Side-chain requirements of a minibinder for isopentenyl-diphosphate Delta-isomerase

The surface covered by the binder joined the N-terminal segment of the target, a short helix and several neighbouring loops, and presented a mixture of charged, polar and hydrophobic side chains. The target was isopentenyl-diphosphate Delta-isomerase from Gammaproteobacteria, an enzyme of isoprenoid biosynthesis, and the binder was a helical miniprotein of 92 residues. All structures and binding outcomes described here were predicted computationally rather than measured.

Target sequence: MTPTQRHHVVLVSPEGEPKGTAEKLEAHQQGWLHSAFSLMLYRLNQDGEREFLLQRRADSKYHSGGLWTNTCCSHPKKDEPVAAAAKRRLYEELGIARPLDFAMGPVFIYRAELDNGLVEHEWDQVIACEVNHVEMILNPDEVSDCRWWSEQDIQAALADSPEQFTAWFSQVFAHICAMTPAHAMA

Starting binder sequence: HLELIIDFFSGEMRRYLAREERDAAALASGARMSRRSRRRMRLSLRERERLAQREALRYFRRLLRRLGFSRREIRRLARSGRSILKLYFDPD

The two are predicted to dock like this:
């Protein structure tokens, strides 16, 4: 990987077809659509109810610091399969290194204007993974906290204090719930 | 002021990338390098990135002073510049 490639994102069409790469700052300045993923790890508790592994972003992140969000989200590098990107960032952020079977969910397009006047515009691949137990070593430069939340607690928190979550979280959560087994009726 | 910040830091990042590519190519080919370039390339990638960010912010503050911005304005604009640099170098 060349030094130039380290600072680029993969541009995509609305259908997800790669259209080359762009310098990261220019892509966010222009609001160009680029590849990303949002991963959620989940498990079933003793009553068969879903619990989700959420992270709290480090305060030092360039935006949305201190907010709760899905397990992991990031950008694939050039020629990097999205599953490989998810595995790499899971390790870098949370120290999770074991093999995981990712389920590819829907894609949604996310667009947000950031506080600094830049624009995030992502072709966001939702990914789910059922786990029983994971050992974690948090990277404090990336993550300030990581906890299992019940589905009910997430729904209540989104209703009561949605501002504690990242702007994209509610949409990711809805996609995750739709693509994973619904156990709340059991 | 956002356009000023973006124009400045886009230029600085282009210069940083060009320097990185030149020095990496010279190191890989065994070509001769200046003492400054050799010293810089002994630093880790993360250390070089931090150095580039500090240099860019220093130059930005100097430009703002030359243009007559107040001390308060320089602090505010430099904070915005730091945020843009964090985006550029954030692996996320």
């Amino acid at each position: 990987m060349t030094p130039t490639q380290r600072h680029h994102v993969v541009l995509v069409s609305p259908e997800g077809e790669p259209k080359g790469t762009a310098e990261k700052l220019e892509a966010h300045q222009q609001g160009w659509l680029h590849s990303a993923f949002s991963l959620m790890l989940y498990r079933l508790n003793q009553d068969g109810e879903r619990e989700f592994l959420l992270q709290r972003r480090a305060d030092s992140k360039y935006h949305s610091g201190g907010l709760w969000t899905n397990t992991c989200c990031s950008h694939p590098k050039k020629d990097e399969p999205v599953a490989a990107a998810a595995k790499r960032r899971l390790y870098e952020e949370l120290g999770i290194a074991r093999p995981l079977d990712f389920a590819m969910g829907p894609v949604f397009i996310y667009r947000a204007e950031l506080d600094n006047g830049l624009v995030e515009h992502e072709w966001d691949q939702v990914i789910a993974c059922e786990v029983n137990h994971v050992e974690m070593i948090l990277n404090p430069d990336e993550v300030s906290d990581c906890r299992w939340w019940s589905e009910q607690d997430i729904q209540a928190a989104l209703a009561d204090s949605p501002e504690q979550f990242t702007a994209w979280f509610s949409q990711v959560f809805a996609h995750i719930c739709a693509m994973t087994p619904a156990h709340a009726m059991a | 002021h956002l356009e000023l910040i973006i124009d400045f830091f886009s230029g600085e990042m282009r210069r940083y990338l060009a320097r990185e590519e030149r020095d990496a190519a010279a190191l890989a080919s065994g070509a001769r390098m200046s003492r400054r370039s050799r010293r810089r390339m002994r630093l880790s990638l993360r250390e070089r990135e931090r150095l580039a960010q500090r240099e860019a912010l220093r130059y930005f503050r100097r430009l703002l002073r030359r243009l007559g911005f107040s001390r308060r304005e320089i602090r505010r604009l430099a904070r915005s510049g730091r945020s843009i640099l964090k985006l550029y170098f954030d692996p996320d």

The starting design met the target mainly through its first and fourth helices and its C-terminal tail. Each step applied one or two mutations to the best design so far.

(1) Binder phenylalanine 9, which had no stable target contact from its place in the first helix, was mutated to methionine. The modelled complex suggested essentially unchanged binding, and the starting design was retained. Met9 also lacked a stable contact, so exchanging one hydrophobic side chain for another probably mattered little to the interface.

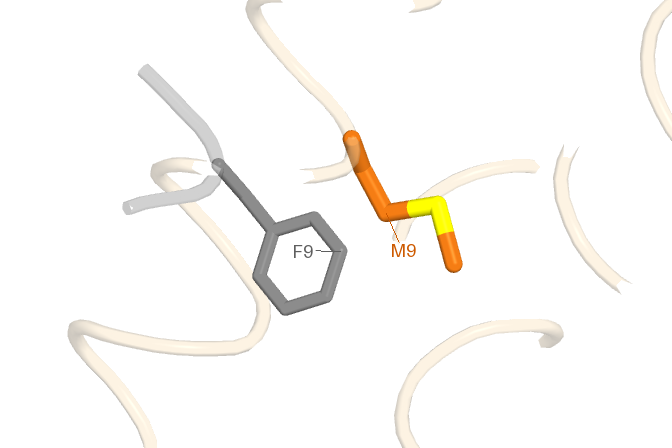
Phenylalanine 9 to methionine, with the old side chain gray and the new one orange; target residues, blue in close-ups, were too distant to be drawn. Here and below, any dashes link polar atoms that lie close in one sampled model; the text goes by what most predictions agree on, which may be fewer bonds.

(2) In the binder's tail, proline 91 was mutated to arginine and aspartate 92 to glutamate. The proline had rested against target Arg89, while the aspartate formed salt bridges with target Arg57 and Lys61. Introduced together, the mutations were a predicted setback for binding and were discarded. The variant could not be placed reliably on the target. Repulsion from target Arg89 or a more flexible tail might have contributed, although neither mutation was tested alone.

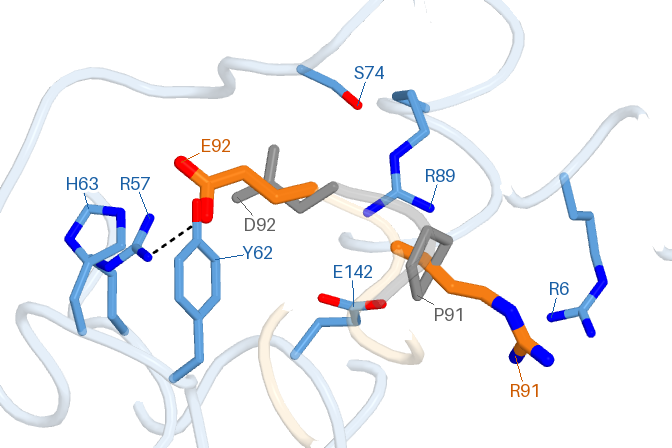
Proline 91 to arginine and aspartate 92 to glutamate, with target residues including Arg57, Arg89 and Glu142.

(3) Binder serine 80, a fourth-helix residue without a persistent target contact, was mutated to threonine. The binder's predicted hold became far tighter, and Thr80 was carried forward. The threonine only grazed target Asn116, and binder Asp92 lost its salt bridge to target Arg57. The added methyl group may have helped to seat the helix, but the contacts did not explain so large a gain.

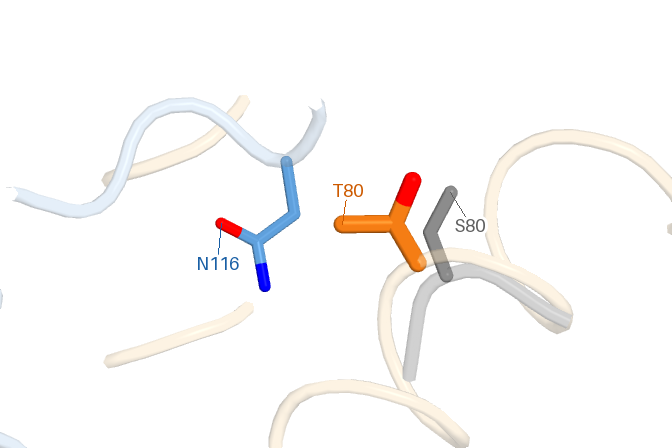
Serine 80 to threonine, beside target Asn116.

(4) Binder leucine 87 was mutated to lysine and aspartate 90 to glutamate. The leucine, in the fourth helix, had packed against target Leu25, His28 and Tyr62; the aspartate, in the tail, had paired with target Lys61. The computed change in binding was a large decrease, and both mutations were dropped. No dependable binding mode emerged. Burying a charge in a largely hydrophobic patch was a plausible cause, though the longer acid could also have disturbed the tail.

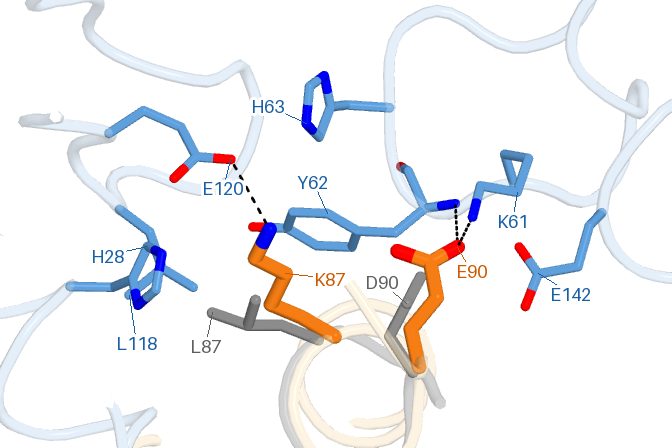
Leucine 87 to lysine and aspartate 90 to glutamate, with target residues including His28, Lys61, Tyr62 and Leu118.

(5) Binder aspartate 90 alone was mutated to tryptophan. Besides its salt bridge to target Lys61, it had made a backbone hydrogen bond with target Lys24, touched target Tyr62 and lain near the like-charged target Glu142. The variant showed far poorer predicted binding and was rejected. Its position on the target was uncertain, but losing the salt bridge or accommodating a bulky indole apparently outweighed any relief of charge repulsion.

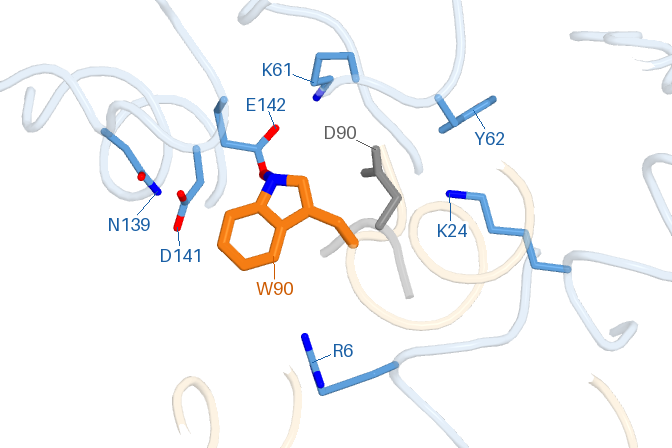
Aspartate 90 to tryptophan, with target residues including Lys24, Lys61, Tyr62 and Glu142.

(6) In the binder's fourth helix, serine 83 was mutated to alanine and phenylalanine 89 to methionine. The serine had hydrogen-bonded to target Asn116, and the phenylalanine had lain against target His7. In this binder, the pair was predicted to reduce binding greatly and was not kept. No well-defined complex was obtained. Loss of the hydroxyl, the aromatic ring or both could have been responsible.

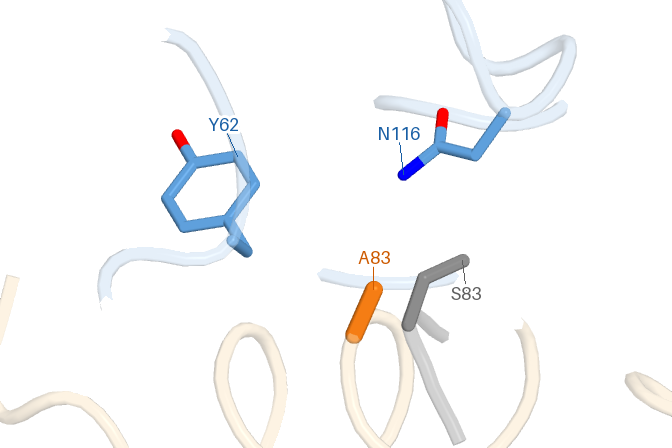
Serine 83 to alanine, with target Tyr62 and Asn116.

(7) Binder arginine 46 was mutated to alanine and lysine 86 to isoleucine. In the best design so far, the arginine reached from the third helix to form a salt bridge with target Asp141, and the lysine, in the fourth, leaned on target Tyr62. Modelling suggested much looser binding, so the pair was set aside. The new contacts could not be assigned, and the lost salt bridge could not be separated from altered packing as the likely cause.

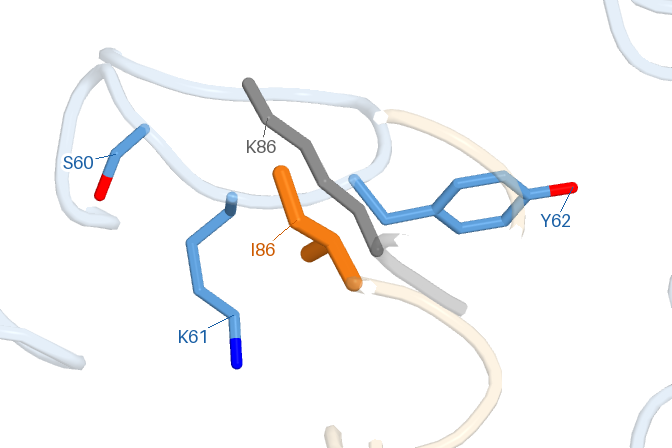
Lysine 86 to isoleucine, with target Ser60, Lys61 and Tyr62.

(8) Binder lysine 86, the neighbour of target Tyr62, was next mutated to valine. Introduced alone, this was a major setback for predicted binding, and the lysine stayed. The variant had no reliable placement. A short, beta-branched residue probably could not reproduce the reach of lysine along the aromatic ring, and branching also tends to disfavour helices, a drawback shared by the isoleucine of the preceding step.

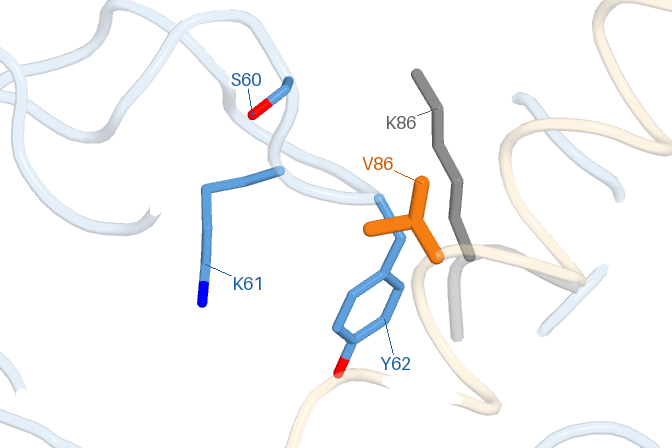
Lysine 86 to valine, with target Ser60, Lys61 and Tyr62.

(9) Binder arginine 46 was mutated to lysine and proline 91 to alanine. The arginine had paired with target Asp141, and the proline by then rested on target Glu142. The expected hold on the target was far looser, and neither mutation was adopted. The interface could not be modelled with confidence. Because charge was conserved, the guanidinium geometry of arginine or the rigidity of proline may have been what mattered.

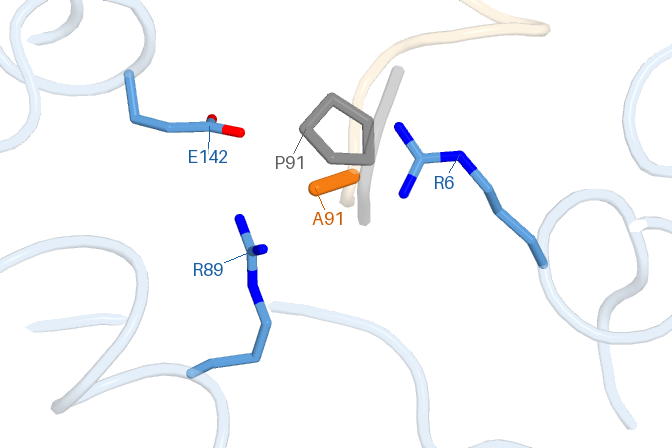
Proline 91 to alanine, with target Arg6, Arg89 and Glu142.

(10) Binder isoleucine 6 was mutated to histidine and leucine 87 to phenylalanine. The isoleucine, in the first helix, had touched target Gln29, and the leucine had contacted target Leu25, His28 and Tyr62. Computed binding increased, and this variant became the best design so far. His6 packed against target Gln29 and Gly117 and hydrogen-bonded to the backbone of target Asn116. Phe87 kept the leucine's partners, also met target Lys24 and Leu118, and made a backbone hydrogen bond to that lysine. The larger ring probably filled the patch more fully while the histidine added a polar anchor, though their contributions were not separated.

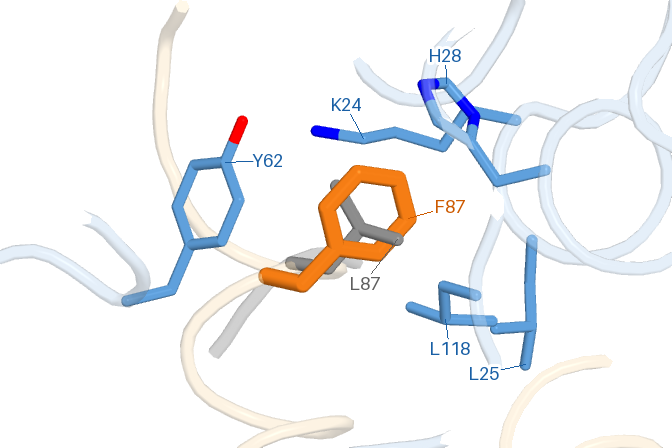
Leucine 87 to phenylalanine, with target Lys24, Leu25, His28, Tyr62 and Leu118.

(11) Binder isoleucine 84, which sat in the fourth helix against target Leu25 and Asn116, was mutated to glutamate. The variant showed much poorer binding in the prediction and was discarded. No trustworthy arrangement was found, probably because a carboxylate, costly to strip of water, was a poor substitute for hydrophobic packing against the target leucine.

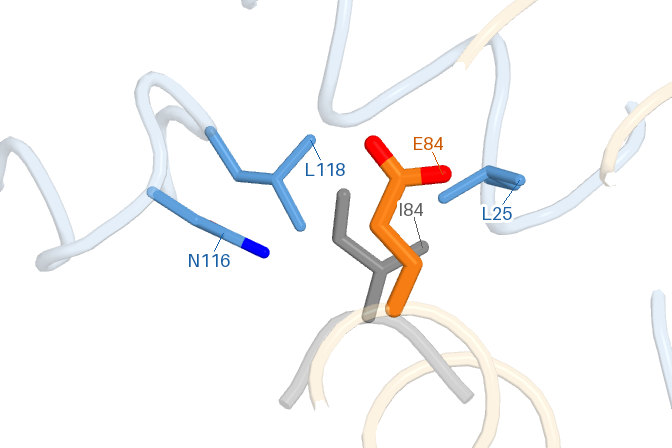
Isoleucine 84 to glutamate, with target Leu25, Asn116 and Leu118.

(12) Binder glutamate 21 and phenylalanine 87 were both mutated to arginine. The glutamate, in the first helix, had touched target Pro3 and hydrogen-bonded to target Thr4; the phenylalanine had occupied the patch around target Leu25 and Tyr62. In this binder, the mutations sharply reduced predicted binding and were rejected. The binding mode was unresolved. As in step 4, a charge at position 87 was a likely liability, but the charge reversal at position 21 could also have contributed.

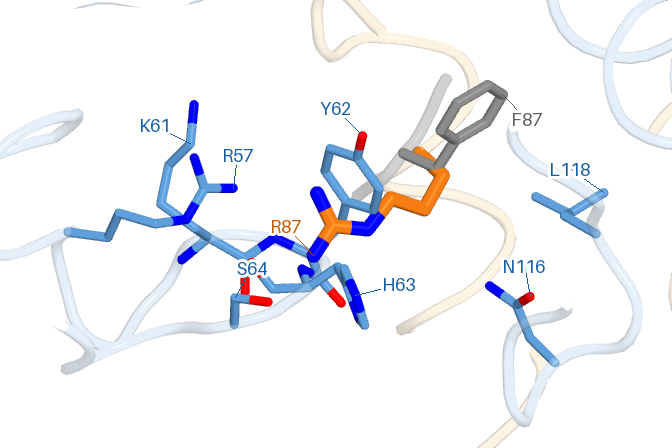
Phenylalanine 87 to arginine, superimposed on the earlier design's pose, with target residues including Tyr62, Asn116 and Leu118.

(13) In the binder's first helix, serine 10 was mutated to leucine and alanine 24 to isoleucine. The serine had hydrogen-bonded to target Gln29, whereas the alanine scarcely reached target Pro3. The modelled complex suggested tighter binding, and both mutations were carried forward. Leu10 exchanged the hydrogen bond for packing against target Glu26, and Ile24 settled against target Pro3. Binder Arg14 gained a salt bridge to target Glu26, although binder Tyr88 lost contacts with target Lys24 and Leu25. One or both larger side chains plausibly improved the fit of this helix.

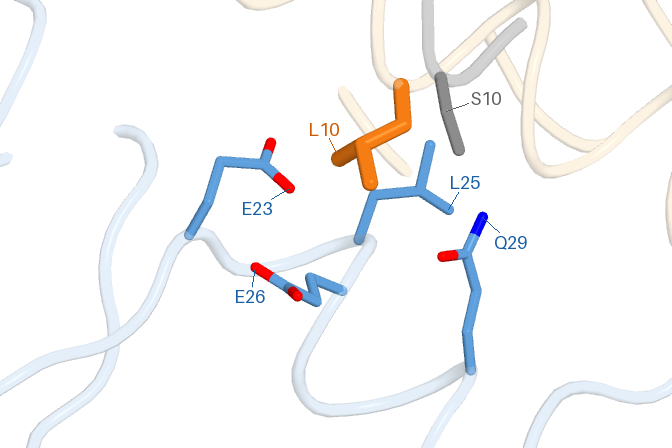
Serine 10 to leucine, with target Glu23, Leu25, Glu26 and Gln29.

(14) Binder glutamate 21 was mutated to tyrosine and phenylalanine 87 to alanine. The glutamate had hydrogen-bonded to the backbone and side chain of target Thr4, and the ring had lain among target Leu25, His28, Tyr62 and Leu118. Together they were a severe setback for modelled binding and were not retained. The variant lacked a credible docked position. Alanine presumably left the patch unfilled, and tyrosine may have been unable to replace the carboxylate's hydrogen bonds.

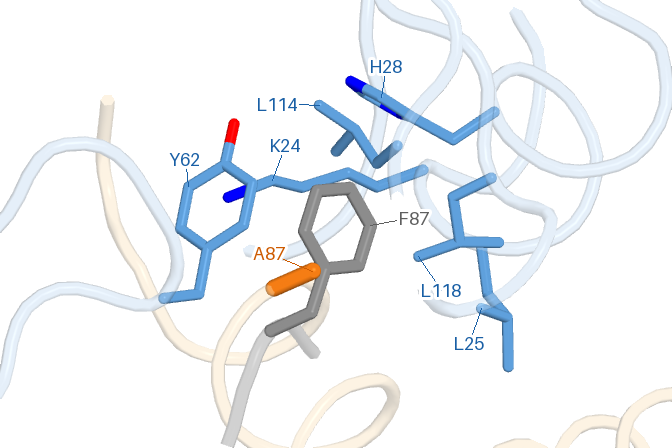
Phenylalanine 87 to alanine, with target residues including Leu25, His28, Tyr62 and Leu118.

(15) Binder phenylalanine 89 was mutated to arginine and aspartate 90 to phenylalanine. The former had contacted target His7, and the latter had engaged target Lys24, Lys61 and the backbone of target Tyr62. The predicted hold was much weaker, leaving the best design so far unchanged. New contacts could not be established. Step 5 suggested that an aromatic residue at position 90 might suffice to explain the loss, so the effect of the arginine remained unclear.

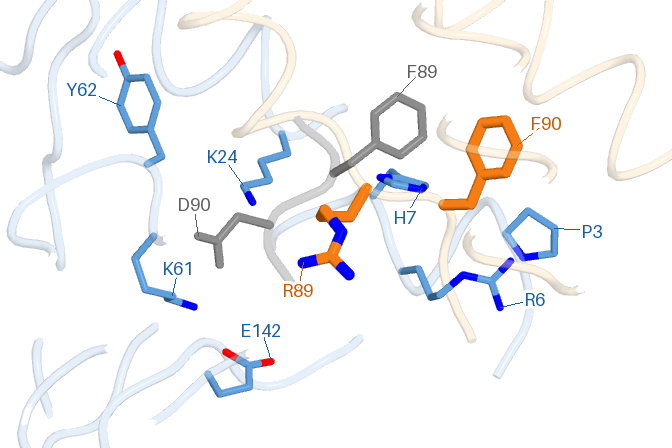
Phenylalanine 89 to arginine and aspartate 90 to phenylalanine, superimposed on the earlier design's pose, with target residues including His7, Lys24, Lys61 and Tyr62.

(16) Binder glutamate 20, a first-helix residue lying against target Pro3, was mutated to aspartate, and phenylalanine 87, in the patch around target Leu25, back to leucine. The computed result was a large decrease in binding, and the pair was dropped. Asp20 only brushed target Pro3. Leu87 kept contact with target Lys24, His28 and Tyr62 but did not reach target Leu25 or Leu118. Both smaller side chains thus gave up packing, and either or both could have accounted for the loss.

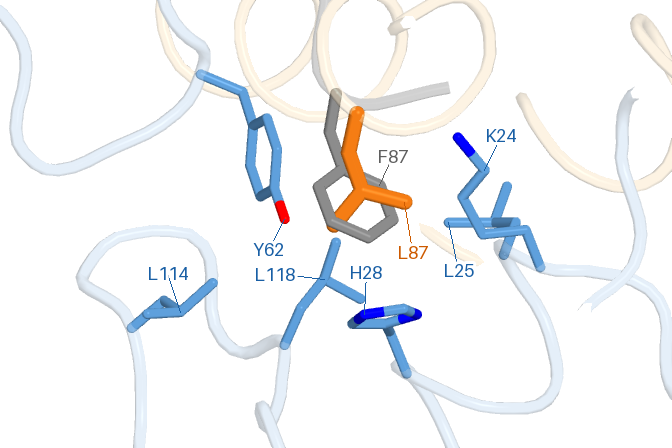
Phenylalanine 87 to leucine, with target residues including Lys24, Leu25, His28, Tyr62 and Leu118.

The best design overall was that of step 13, which combined isoleucine 6 to histidine, serine 10 to leucine, alanine 24 to isoleucine, serine 80 to threonine and leucine 87 to phenylalanine. It was predicted to bind far better than the starting design, and its interface was modelled with confidence.

Final binder sequence: HLELIHDFFLGEMRRYLAREERDIAALASGARMSRRSRRRMRLSLRERERLAQREALRYFRRLLRRLGFSRREIRRLARTGRSILKFYFDPD

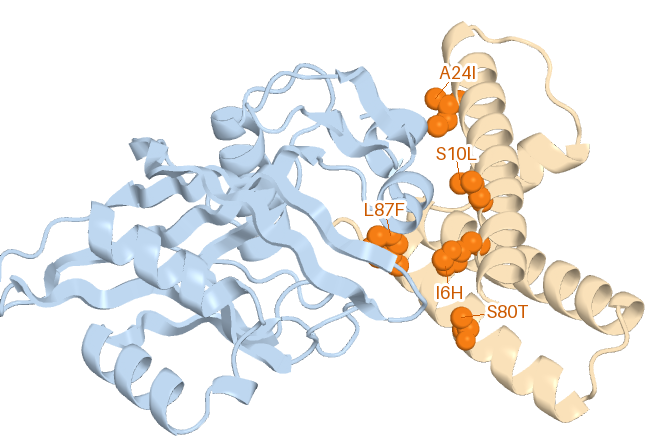
The whole final complex, with the target pale blue, the binder pale orange and the side chains that differ from the start as orange spheres.

Taken together, the predictions favoured a binder anchored by its fourth helix and tail. Single mutations gave the clearest evidence, supporting threonine over serine at position 80 near target Asn116, a hydrophobic Ile84 against target Leu25, a long, unbranched Lys86 along target Tyr62, and a small, acidic Asp90 beside target Lys61. Paired mutations pointed, less directly, to an aromatic Phe87 among target Leu25, His28, Tyr62 and Leu118, and to a first helix bearing a hydrogen-bonding His6 and hydrophobic Leu10 and Ile24. They were also consistent with keeping binder Glu20 and Glu21 at the target's N-terminus, binder Arg46 opposite target Asp141, and binder Ser83, Phe89, Pro91 and Asp92. The predictions disfavoured an acid at binder position 84, beta-branching at 86 and aromatic bulk at 90, and, on the evidence of paired mutations only, a charged or smaller residue in place of Phe87.